The target was an ester cyclase from Alphaproteobacteria.

Target sequence: MSAETNRQLVETFFNVMWNSWSEEAMREILAADIDFRGSIGLHVTGHDGFRGYMQTIRDAFPDFHNRIDDIIATDDRAVARLTYSGTHQGELLGHAPTGRRIEYAGVALFTMTADRISKVWVLGDLWGLMQQISDGE

Starting nanobody (VHH), numbered sequentially along the chain: QVQLQESGGGLVQAGGSLRLSCAASAAIDDLLFVGWYRQAPGKERAAAAAAFWDGTSHAADSVKGRFTISRDNAKNTVYLQMNSLKPEDTAVYYCAALGDSVTLPMYWGQGTQVTVSS

Backbone model:
């Protein structure tokens, strides 16, 4: 797989699948056995698991947005640096909706297998998110 | 299902120290996070400190440098060391944990009162 093709997969992952909530893009770009750990730390597998994770995020942040700040891609791996944003309108991580605008950073590590994304590992600023979705200290 | 039991709360003079403990009924290194929330009079419950699945830990700015979270995975126990206590630290302190599945709820302890007298 070329680095350019893998960069395009990562761009589709965020800009189409996530930012437009596209089930079609998910089925096209993710391996059937996708191994995914997301920015809020939760781990899911497969398309059904991933769909559940997306729904959890969508319920909490209907306007959730992934801004790609950088991408580095190789023939079989990629890394993206992200700024996530949204409006806290549903329960997340045990916290009732606050109506607050949130913004947090993350880094996503991608593995590609057979022209599909087979693994994603995200380390997100979970503490920073938790401080924004609760009353301040 | 995870059960959490806090201990170590009480009355302390300003400048003093307390150590809170939270015993979990499940392995704490299998959880997304485990930590401490507090609810001061007239305020909503807010996260004071947490230890996360990735091995990191954090404390809120209002208590940073004074509160330290630590854990003993062999004992499934999380500690909150509270130093240089101030009257504004008076609150009910709750141990909290979250599982690593989108379907698992946040688990809460019963709470332990910490009262800091001036």

All structures and binding outcomes here were predicted by computation, and none was measured in an assay.

The first design made F33L/A50S in the starting nanobody, the initial baseline. F33 in CDR1 had rested against target M130, and A50 in CDR2 against target W127. The modelled interaction got much weaker. No reliable binding pose emerged, perhaps because a smaller residue at 33 or a hydroxyl at 50 suited this hydrophobic patch poorly.

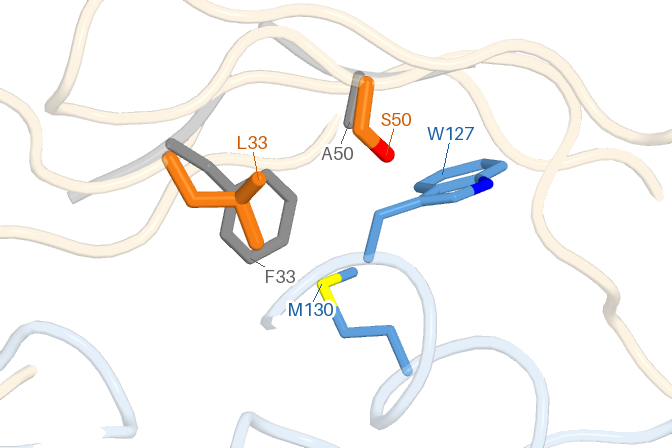
F33L/A50S laid onto the baseline pose near target W127 and M130, with old side chains gray, new ones orange and target residues blue. Each close-up shows one of several predicted models, with close polar atoms joined by dashes; the description keeps to bonds found in a majority of the models.

A50S/S101T again changed the alanine against target W127, along with a CDR3 serine that grazed target L42. This design was predicted to bind far worse and could not be placed with confidence. Suspicion fell on the shared A50S, although it was never tried alone.

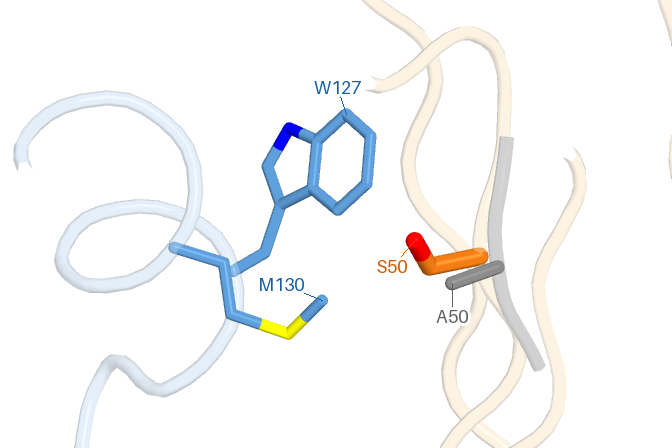
A50S laid onto the baseline pose beside target W127 and M130.

H58D/D100N replaced a CDR2 histidine lying against target W127 and a CDR3 aspartate that brushed target L42 and H43. The pair was predicted to impair binding severely. With no dependable complex to inspect, one possible cause was the cost of putting a carboxylate beside the tryptophan ring.

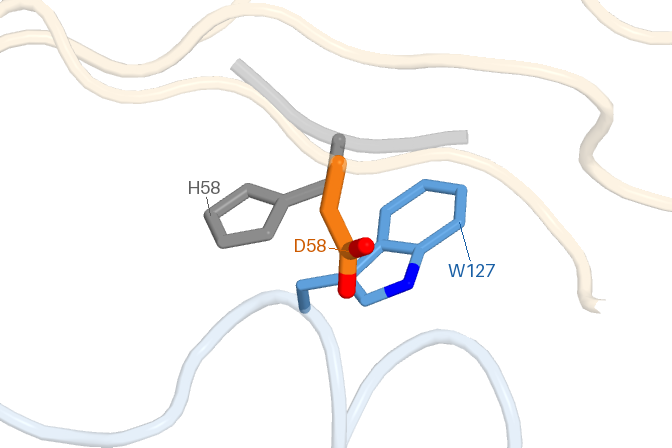
H58D superimposed on the baseline pose next to target W127.

Next came L32H/F52W. L32 in CDR1 had contacted target G41 and L42, while F52 in CDR2 had sat against target L126, W127 and M130. Predicted binding fell sharply, and the nanobody's position became uncertain. Either added polarity at 32 or added bulk at 52 could have disturbed the packing.

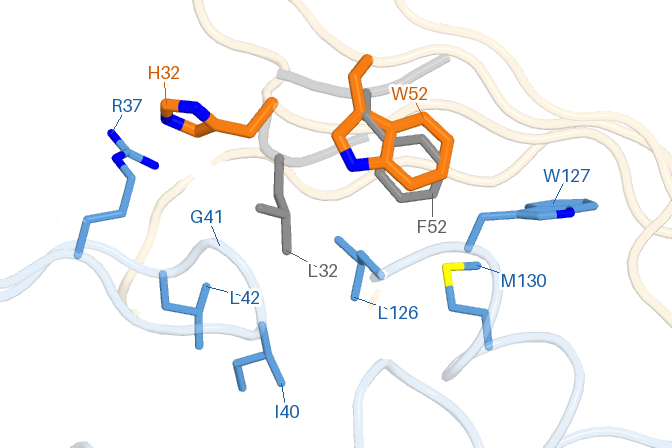
L32H/F52W laid onto the baseline pose among target R37, I40, G41, L42, L126, W127 and M130.

F33Y/G99S added a hydroxyl to the ring touching target M130 and a side chain to a CDR3 glycine at the edge of target L42. The result was a far weaker modelled interaction, with no convincing pose. Both replacements of F33 had now accompanied large losses, suggesting a preference for phenylalanine, though each had come with another mutation.

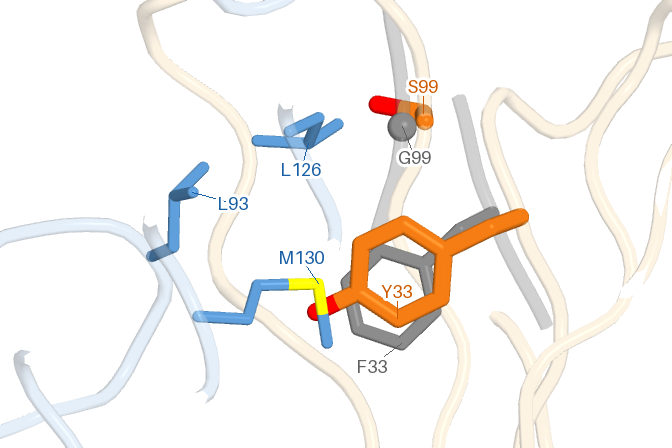
F33Y/G99S with target L93, L126 and M130.

D54E/H58N altered two CDR2 residues that had contacted target L123 and W127, respectively. The design was predicted to bind better and became the baseline. E54 and N58 kept the same partners, and binder L104 gained contact with target L42. Glutamate's longer reach or asparagine's compact, neutral amide may have helped, but the contacts did not show which.

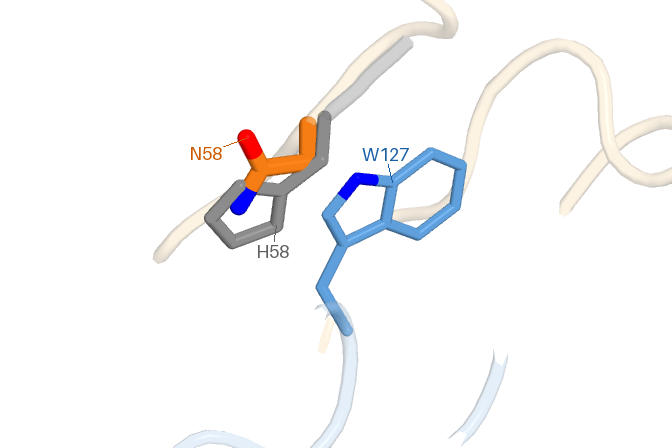
H58N beside target W127.

On that baseline, F52L/L98F removed the ring against target L126, W127 and M130 and enlarged a CDR3 leucine touching target L93. The modelled interaction weakened greatly, and no trustworthy pose was found. Together with F52W, this hinted that the site around position 52 fitted phenylalanine closely, although crowding by F98 was also possible.

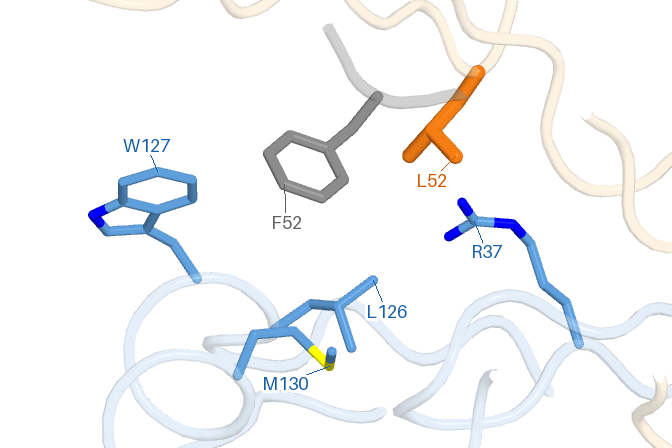
F52L with target R37, L126, W127 and M130.

G99P/D100N changed neighbouring CDR3 residues. In the baseline, G99 had no consistent target contact, and D100 hydrogen-bonded to the backbone of target H43. The mutations were predicted to improve binding, and both were carried forward. N100 hydrogen-bonded to the backbones of target G41 and H43 and lay against L42 and H43, while binder L104 lost its contact with target L42. An amide can donate as well as accept hydrogen bonds, which probably suited this strand. P99 made no lasting contact but may have stiffened the loop. The earlier loss with H58D/D100N now seemed more likely to have come from H58D.

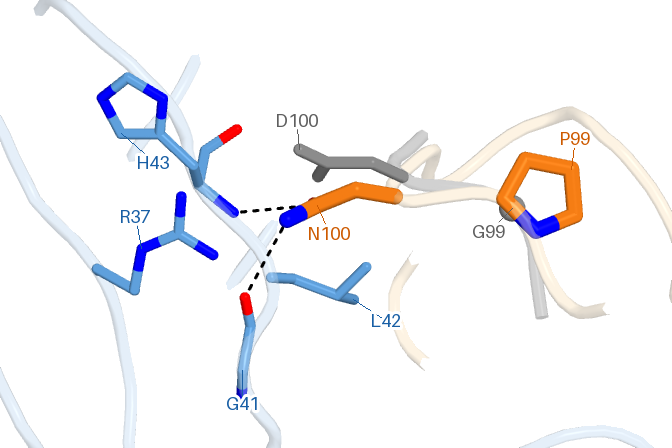
G99P/D100N alongside target R37, G41, L42 and H43.

L31F/V102I enlarged a CDR1 leucine with no regular target partner and a CDR3 valine that only skimmed target L42 and T56. Predicted binding was essentially unchanged, so the baseline stayed. F31 still found no partner, and I102 reached target G52, a contact that apparently added little.

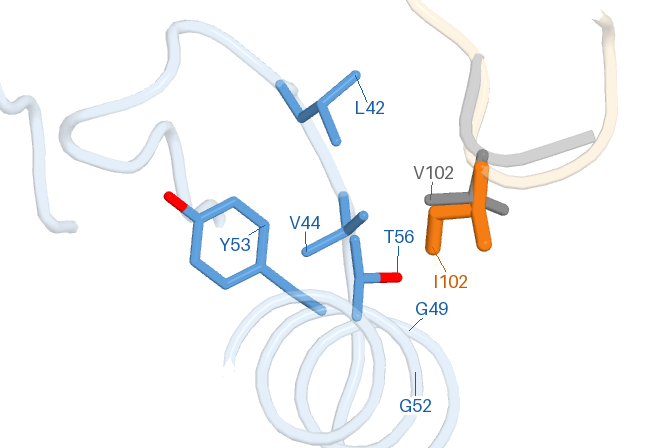
V102I among target L42, V44, G49, G52, Y53 and T56.

N100L/S101Y replaced the asparagine bonded to the backbones of target G41 and H43 and the serine grazing target L42. The design was predicted to bind much worse. L100 only brushed target R37 and L42, and Y101 made no persistent contact. Leucine's side chain cannot form hydrogen bonds, which likely explained at least part of the loss.

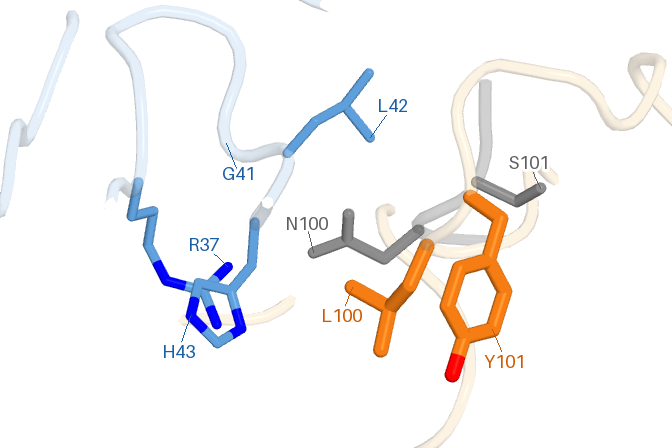
N100L/S101Y near target R37, G41, L42 and H43.

N58Y/N100Q put a large ring where N58 had met target W127 and lengthened the amide that had engaged target G41, L42 and H43. The modelled interaction became far weaker, leaving no reliable pose. Tyrosine may have crowded the tryptophan, or glutamine may have overshot the backbone groups that asparagine reached.

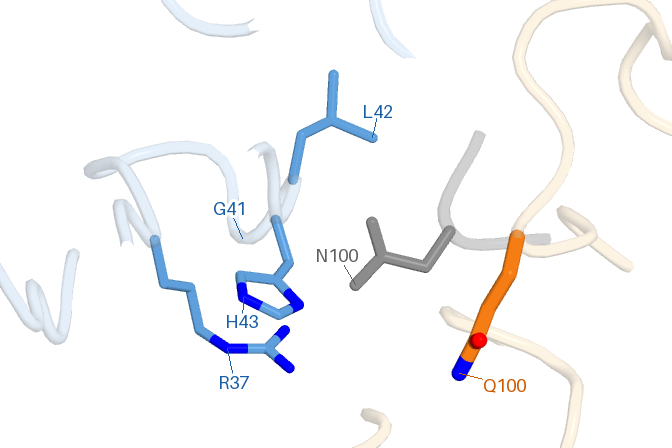
N100Q laid onto the baseline pose by target R37, G41, L42 and H43.

T56S/V102L trimmed the binder's T56, a CDR2 residue with no stable contact, and extended the valine that skimmed the target's L42 and T56. Predicted binding improved, and this design became the baseline. S56 remained without a partner, whereas L102 settled against target V44 and G52. Leucine's reach to both strand and helix, where isoleucine had packed only against the helix, was the likelier explanation, though the mutations were not separated.

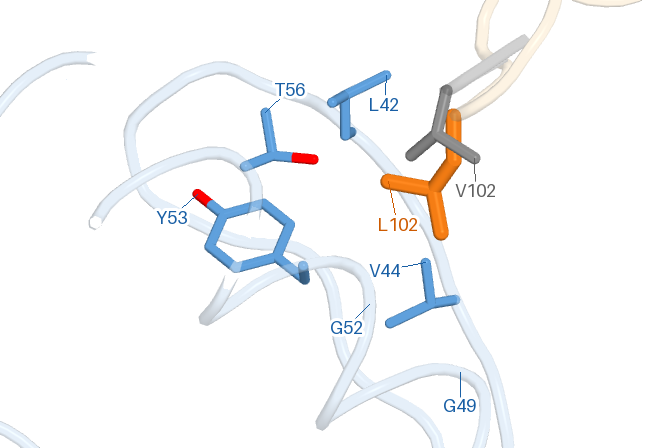
V102L among target L42, V44, G49, G52, Y53 and T56.

D30P/L102V changed a CDR1 aspartate that had no consistent contact and shortened the leucine against target V44 and G52. The pair was predicted to impair binding and was dropped. V102 again only skimmed target L42 and T56, and binder L32 lost contact with target L42, although N100 regained a hydrogen bond to the target G41 backbone that the baseline lacked. This supported leucine at 102 without excluding a cost from P30.

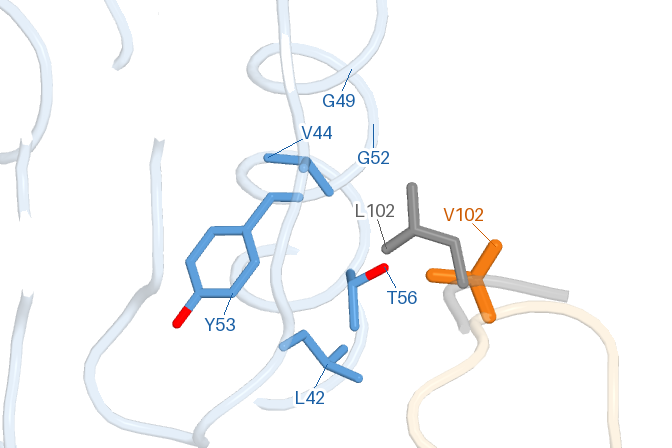
L102V with target L42, V44, G49, G52, Y53 and T56.

P99H/S101W introduced aromatic rings at two CDR3 positions that had lightly touched target L42. The design was predicted to bind far worse. H99 still grazed that leucine, W101 found no steady partner, and the intervening N100 lost both its packing against target L42 and its hydrogen bond to the target H43 backbone. Bulkier neighbours or the loss of proline may have shifted the asparagine.

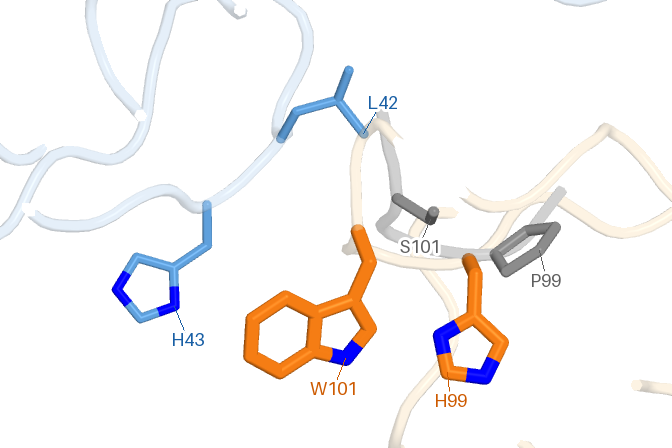
P99H/S101W beside target L42 and H43.

L32I/S101L swapped the leucine against target G41 and L42 for its isomer and made the serine bordering target L42 hydrophobic. The modelled interaction stayed about as strong, and the baseline was retained. I32 kept the same partners, L101 remained peripheral, and binder L102 gained contact with target L42. Both positions appeared to tolerate these aliphatic replacements.

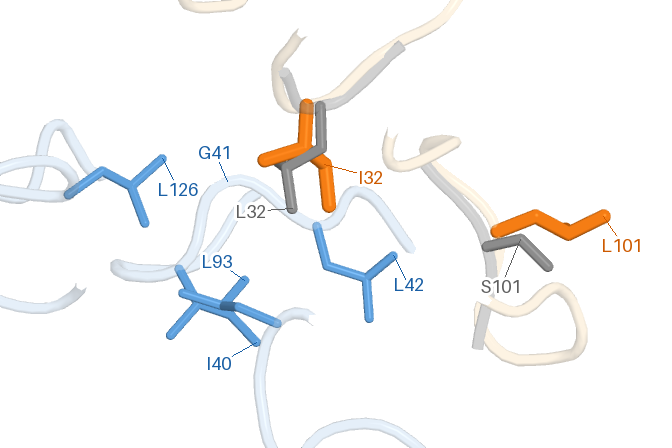
L32I/S101L with target I40, G41, L42, L93 and L126.

The best design overall carried D54E/T56S/H58N/G99P/D100N/V102L. It was predicted to bind far better than the starting nanobody, with a confidently modelled interface.

Final sequence: QVQLQESGGGLVQAGGSLRLSCAASAAIDDLLFVGWYRQAPGKERAAAAAAFWEGSSNAADSVKGRFTISRDNAKNTVYLQMNSLKPEDTAVYYCAALPNSLTLPMYWGQGTQVTVSS

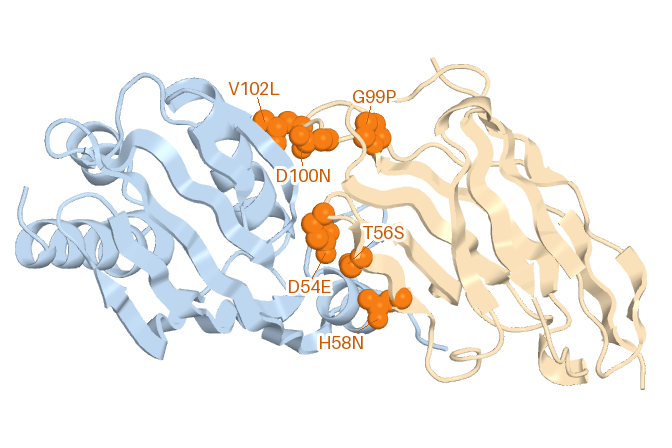
The whole final complex, with the target pale blue, the binder pale orange and side chains that differ from the start as orange spheres.

The predictions favored a close fit to the target's hydrophobic L123, L126, W127 and M130, provided by binder F33, A50 and F52 together with E54 and a compact, neutral N58. Along the target's G41–V44 strand, they favored an aliphatic residue at binder position 32, asparagine at 100 for backbone hydrogen bonding, proline beside it at 99, and leucine at 102 to reach target V44 and G52. Other contacts were never varied, including binder W53 with target R37, G41 and W121, the hydrogen bond from framework Y37 to target H95, and the salt bridge from framework R38 to target E137.

Because mutations came in pairs, the changes to avoid were inferred. The predictions argued against replacing binder F33 or F52, adding polarity at 32 or 50, placing an acid or a tyrosine at 58, lengthening or removing the amide at 100, and putting aromatic rings at 98, 99 or 101.